An arginine on a loop of FrzA, from Myxococcus xanthus, stands out at this binding site: in the starting model, a 63-residue helical minibinder met it with a salt bridge, a hydrogen bond and side-chain packing.

Target sequence: MAPDRALAAQARPEQEFFCFRVGDLRLGVPSENVLEVLRAGLLTPLPRTPSFIMGVTGHRGEVLPVLDLLRFLSKGEARIGPRTRLFVGVTGSYVAGVVADTVLGLRRIPVADILPPPLGGDAAAEHLLGVVQASGNQEAINLLNFSKLLQTARQRAVAR

Starting binder: MTAKEMLESLIEEVKRRYGAEKARAILAFLVMFVKEKGAEEYVAKLSPEESREFIENAVDNLN

Predicted starting complex, target first:
């Protein structure tokens, strides 16, 4: 009747997120989608790209686009400064850099604490896995669906 | 020229000027950057000046 430790662990599963801030947003992406974190370097622009593509950067002999999530979500513009980081996001074979004003670190979040995105919210909500409300010493955070976000970004790059 | 021919021409220009490894990297970027077939559409939109700018900027990131 009482569950063993394996069943008890399953009853309170957690998921790990890479957490960061850009502008006024506190965001998380599943840690499995983050390959590494870099200092933001010089970005080189590309012609005829939408505004959320800040440019390209080199990484390990490849070129990757660098995304401005604030422009993508219609929440402002990301800025490059001395403390700015770039994380390399990956989903399947797709790789992109993402600007982060501040890296907040890895956070293990109980799946039960992840609430669905607000119904009837703005267009940004369609790119969320969920939201975590502030509790105790932990601040609220919006969890991104990085795979869906990148898929949409690629579709918009063609449409332009 | 067709969009496919425009993409092939751009990649051949990179190959001729900078070598096969850089041409492979630029093609891989274009295929990754846009969904399937989108690389042809992107390259087809570029003016000659924009095509030169794209090649130079992208190749600079491979050095």

All structures and binding effects described here were computed, not measured. Each step mutated the template, meaning the best binder so far, and was compared with it.

## Step 1: Lys45Ser

Binder Lys45, in helix 3, lay against target Arg160 and hydrogen-bonded through its backbone to target Arg48. With Lys45Ser, predicted binding worsened, and the template stayed. No reliable complex emerged, leaving the cause unclear.

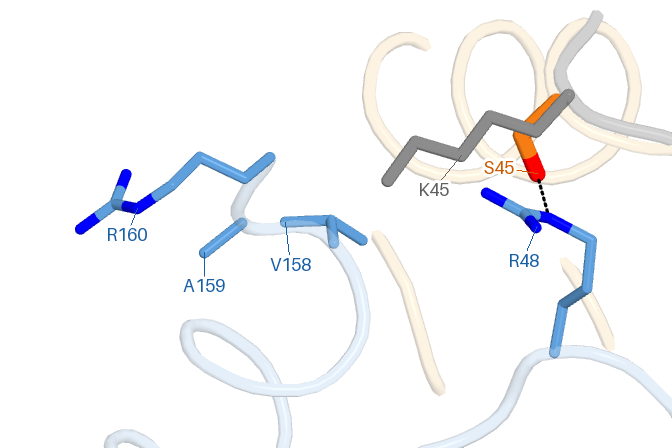
Lys45Ser near target Arg48 and Arg160, with the old side chain gray, the new one orange and target residues blue. In every panel, a dashed line is a polar contact in that particular model; some don't hold up in repeat predictions, and the text doesn't count them.

## Step 2: Lys35Tyr and Glu50Leu

Binder Lys35, in a loop, grazed target Arg154, while Glu50 in helix 4 touched target Pro47 and formed the salt bridge with Arg48. Placed in the template, the pair seemed highly unfavorable to predicted binding and was dropped. The pose was uncertain; losing the charge pair may have mattered, but neither mutation was tested alone.

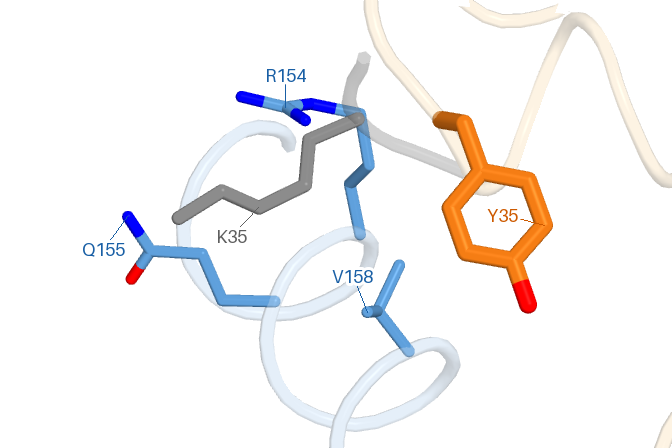
Lys35Tyr with target Arg154, Gln155 and Val158.

## Step 3: Tyr42Leu and Asn61Gln

Binder Tyr42, in helix 3, hydrogen-bonded to the backbone of target Pro47 and leaned on Arg48. Binder Asn61, in helix 4, hydrogen-bonded to target Thr44 and Gly58 and touched Val56 and Thr57. The variant showed much poorer predicted binding and was discarded. It could not be placed reliably, perhaps because leucine lacks the hydroxyl or because glutamine needs more room.

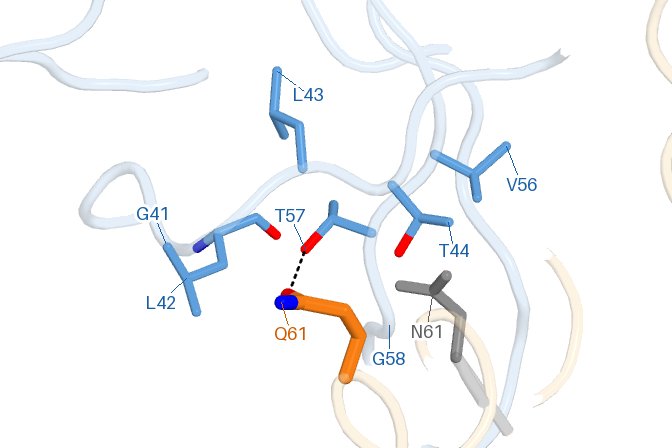
Asn61Gln among target Thr44, Val56, Thr57 and Gly58.

## Step 4: Met32Ser

Binder Met32, in helix 2, rested on target Pro65, Tyr94 and Val95, its backbone hydrogen-bonded to Arg154. Predicted affinity for Met32Ser was essentially unaltered, and the template kept methionine. Serine retained the backbone bond but lost the packing, and a few other contacts shifted, suggesting that this side chain contributed little.

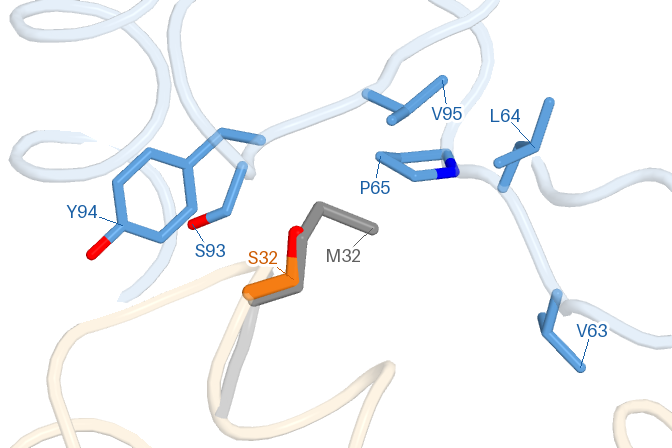
Met32Ser beside target Pro65, Tyr94 and Val95.

## Step 5: Lys35Trp

Tryptophan replaced the binder's loop lysine, which only brushed target Arg154. The computed affinity trailed that of the template, so lysine stayed. Trp35 packed against target Gln151, Arg154 and Gln155, but losses elsewhere included the salt bridge from binder Arg24 to target Glu62. The bulky ring may have won local contact by shifting the rest of the interface.

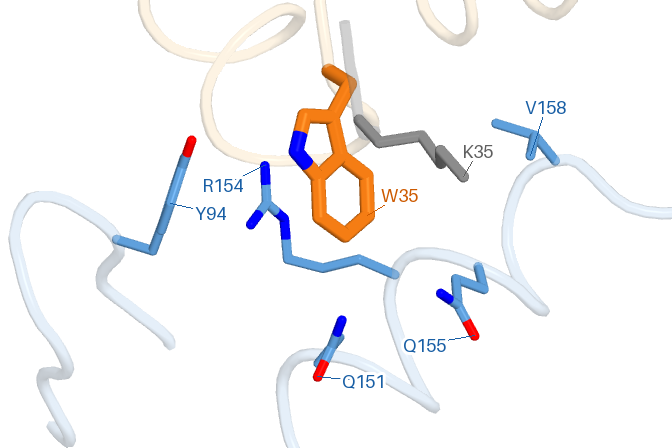
Lys35Trp with target Gln151, Arg154 and Gln155.

## Step 6: Phe33Asp

Binder Phe33, in helix 2, sat among target Leu46, Thr49, Ile53, Pro65 and Ala157. For this binder, Phe33Asp was predicted to hinder binding severely and was not kept. No dependable pose remained, probably because a short, charged side chain could not fill this largely nonpolar pocket and would be costly to bury.

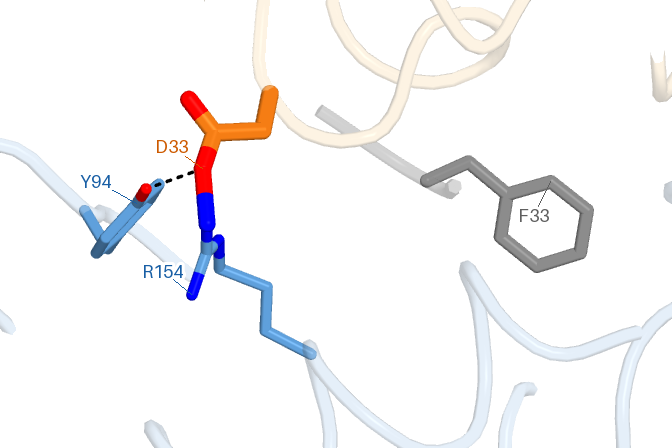
Phe33Asp with target Tyr94 and Arg154, the old binder overlaid on the new pose.

## Step 7: Met6Val

Binder Met6, in helix 1, had no consistent contact with the target. With Met6Val, modelled binding worsened, and methionine was retained. The pose was uncertain, and interface contacts offered no explanation. Valine, which is less suited to helices, may have disturbed the binder's own fold.

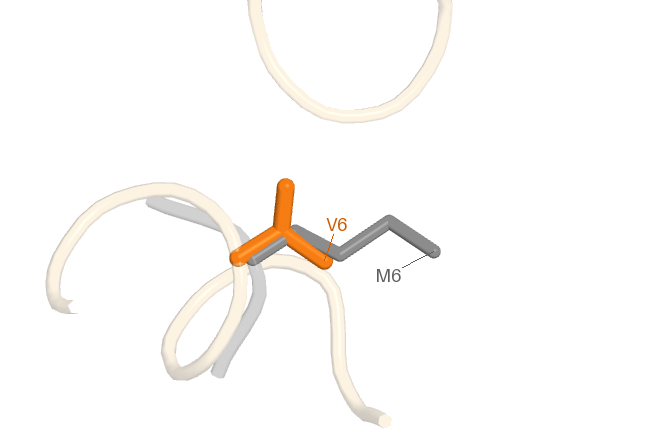
Met6Val, with no target residue near enough to draw.

## Step 8: Phe29Tyr and Lys35Tyr

Binder Phe29, in helix 2, covered target Leu46, Val56, Val63 and Pro65, whereas binder Lys35 scarcely reached target Arg154. Together the mutations appeared strongly unfavorable to predicted binding and were set aside. The complex was poorly defined. A hydroxyl on a nonpolar patch or a large ring at position 35 could have been responsible.

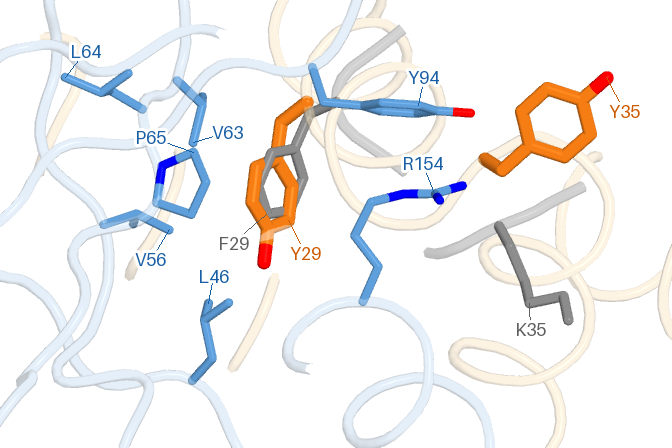
Phe29Tyr and Lys35Tyr with target Leu46, Val56, Val63, Pro65 and Arg154.

## Step 9: Phe54Gln

Binder Phe54, in helix 4, pressed against target Leu46 and Pro47. The Phe54Gln variant showed far poorer computed binding and was rejected. It had no trustworthy placement; a polar amide was probably a poor substitute for the ring on this hydrophobic stretch of loop.

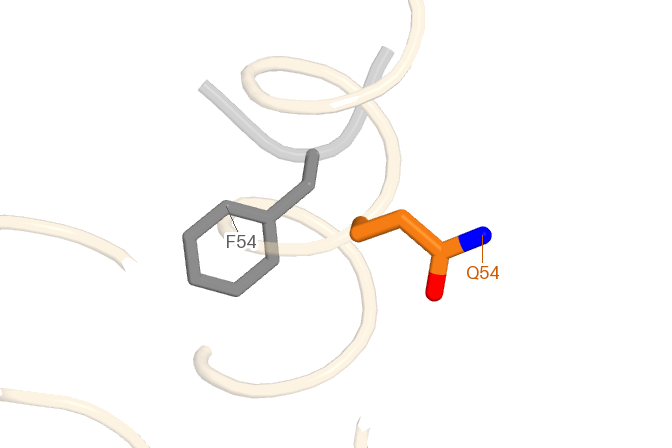
Phe54Gln, the old binder overlaid on the new pose, with no target residue close enough to show.

## Step 10: Gly38Val and Tyr42Glu

In binder helix 3, Gly38 skimmed target Val158, and Tyr42 engaged target Pro47 and Arg48. Predicted affinity for the pair was badly compromised, and the template stood. No clear pose resulted. Losing the tyrosine may have outweighed any attraction of glutamate to the arginine, though valine could also have strained the helix.

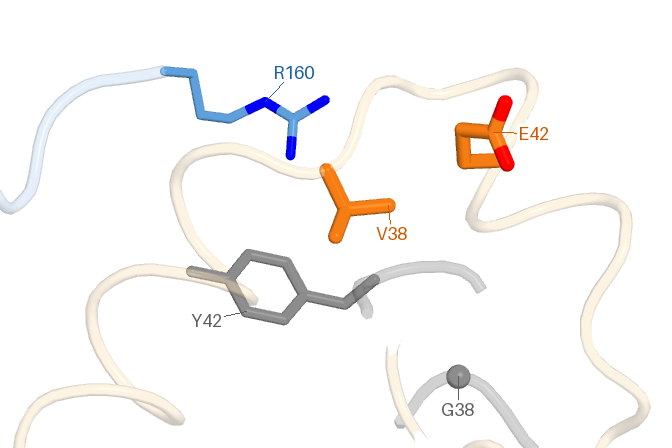
Tyr42Glu and Gly38Val with target Arg160, the old binder superimposed on the new pose.

## Step 11: Phe29Met and Glu50Tyr

Binder Phe29 occupied the nonpolar patch around target Val56, and binder Glu50 paired with target Arg48. The affinity expected from these mutations fell far short of the template's, and neither was kept. The binding mode was unresolved; loss of the flat ring, the salt bridge or both could account for the drop.

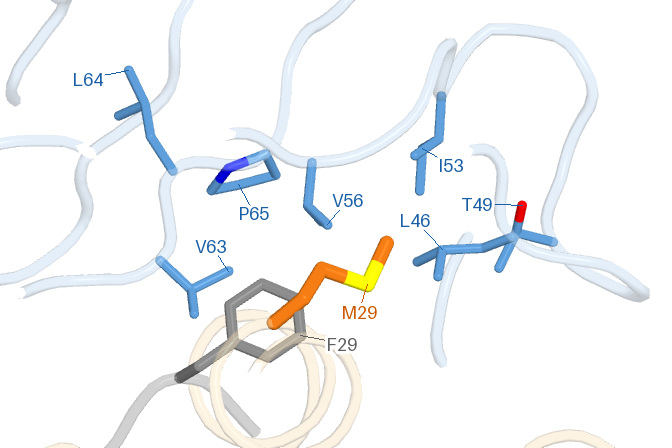
Phe29Met among target Leu46, Val56, Val63 and Pro65.

## Step 12: Lys35Gln and Phe54Val

Binder Lys35 lightly touched target Arg154, and binder Phe54 lay over target Leu46 and Pro47. The pair greatly hindered modelled binding and was dropped. No convincing complex formed. Valine may have been too small to replace the ring, although the effect of Lys35Gln was not separated out.

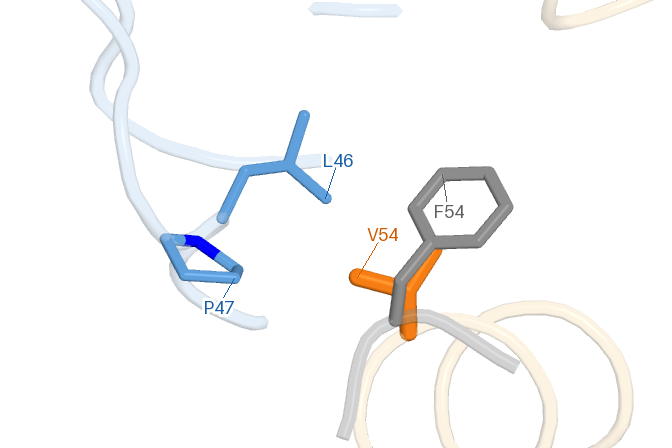
Phe54Val beside target Leu46 and Pro47.

## Step 13: Val34Tyr and Lys45Ser

Binder Val34, in helix 2, touched target Ala157 and Val158, with a backbone hydrogen bond to Arg154. Binder Lys45 contacted target Arg48 and Arg160. With both mutations, predicted binding improved greatly, and this variant became the template.

Tyr34 still packed against target Ala157 and Val158, and Ser45 kept the backbone bond to target Arg48. Target Arg154 lost its bonds to the backbone of binder residues 31, 32 and 34 and lay against binder Lys35, despite their like charges. Since Lys45Ser alone had been unfavorable, tyrosine probably drove the gain, alone or in concert with serine, perhaps by covering more of the target helix. The contacts did not explain the size of the effect.

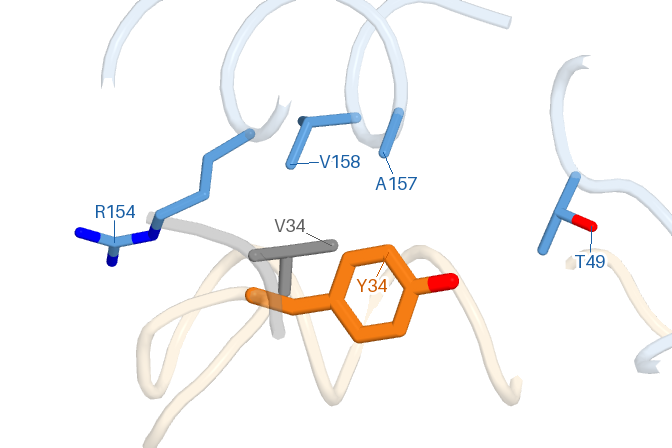
Val34Tyr with target Thr49, Arg154, Ala157 and Val158.

## Step 14: Ile26Leu and Glu41Trp

Binder Ile26 in helix 2 and Glu41 in helix 3 made only glancing contact with target Val63 and Arg160, respectively. In the new template, the pair seemed very unfavorable to computed binding and was not adopted. The pose became unreliable, which such marginal contacts did little to explain. Altered packing within the binder or crowding by tryptophan may have contributed.

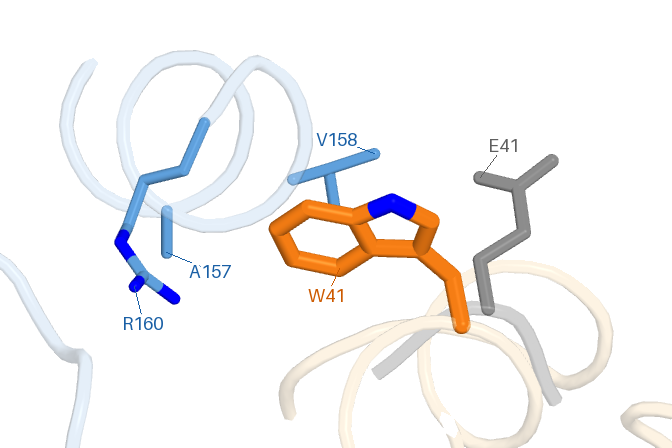
Glu41Trp near target Ala157, Val158 and Arg160.

## Step 15: Asp60Lys

Binder Asp60, in helix 4, hardly reached target Leu42 and Thr44. The Asp60Lys variant showed slightly better predicted binding and became the template. Lys60 took over packing against target Leu42 from binder Asn61, plausibly because its longer aliphatic stem could reach the leucine.

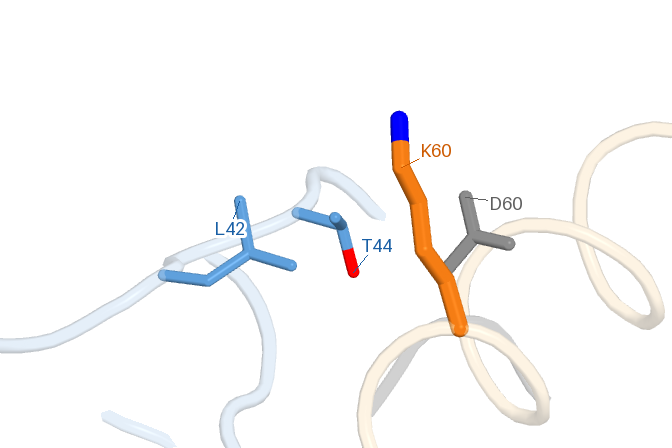
Asp60Lys beside target Leu42 and Thr44.

## Step 16: Asn61Ala

In this template, binder Asn61 hydrogen-bonded to target Thr44 and the Val56 backbone, and touched Thr57. Predicted affinity for Asn61Ala was improved, and the mutation was kept. Ala61 nestled against target Val56 and Thr57 and made a backbone-to-backbone hydrogen bond with Gly58. Binder Arg24 gained a bond to the backbone of target Gly61, and binder Lys60 reached target Thr44. The smaller side chain likely let helix 4 settle closer.

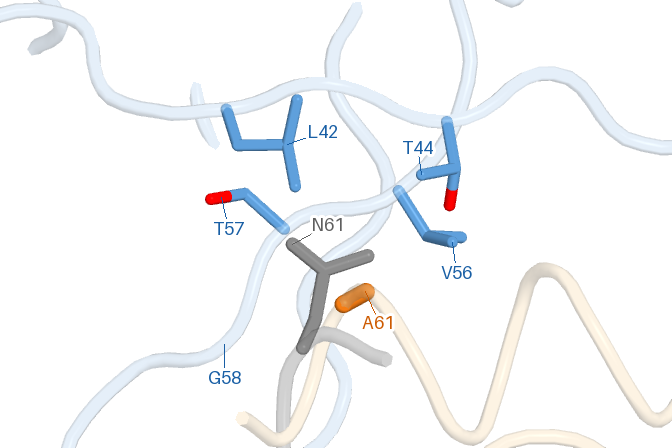
Asn61Ala among target Thr44, Val56, Thr57 and Gly58.

## What FrzA wants from a binder

The best design carried Val34Tyr, Lys45Ser, Asp60Lys and Asn61Ala. It was predicted to bind far better than the start, with a confidently modelled interface.

Final binder: MTAKEMLESLIEEVKRRYGAEKARAILAFLVMFYKEKGAEEYVASLSPEESREFIENAVKALN

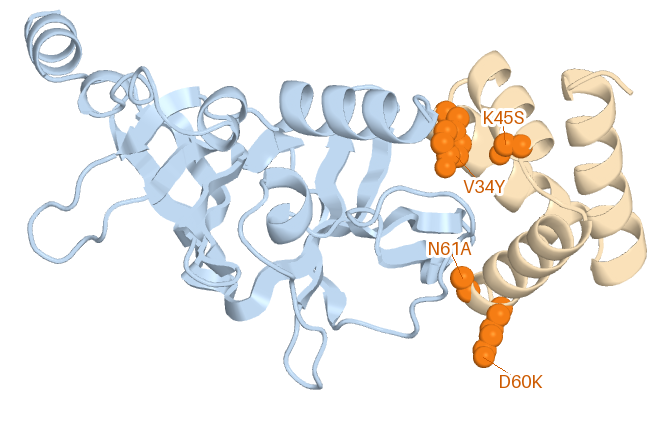
The whole final complex, with the target pale blue, the binder pale orange and side chains that differ from the start as orange spheres.

The predictions favored a hydrophobic center, with binder Phe29, Phe33 and Phe54 covering target Leu46, Pro47, Ile53, Val56, Val63 and Pro65. Single mutations supported this at positions 33 and 54. The evidence for Phe29 came from paired mutations, as did that for the binder's Tyr42 and acidic Glu50, which held target Arg48.

At the binder's edges, the models preferred tyrosine at 34 (tested only with serine at 45), a small residue at 61 and, slightly, lysine at 60, while position 32 tolerated serine. They argued against charged or polar replacements for the central rings, bulky aromatics at 35, and assuming that a residue away from the interface, such as binder Met6, is free to change.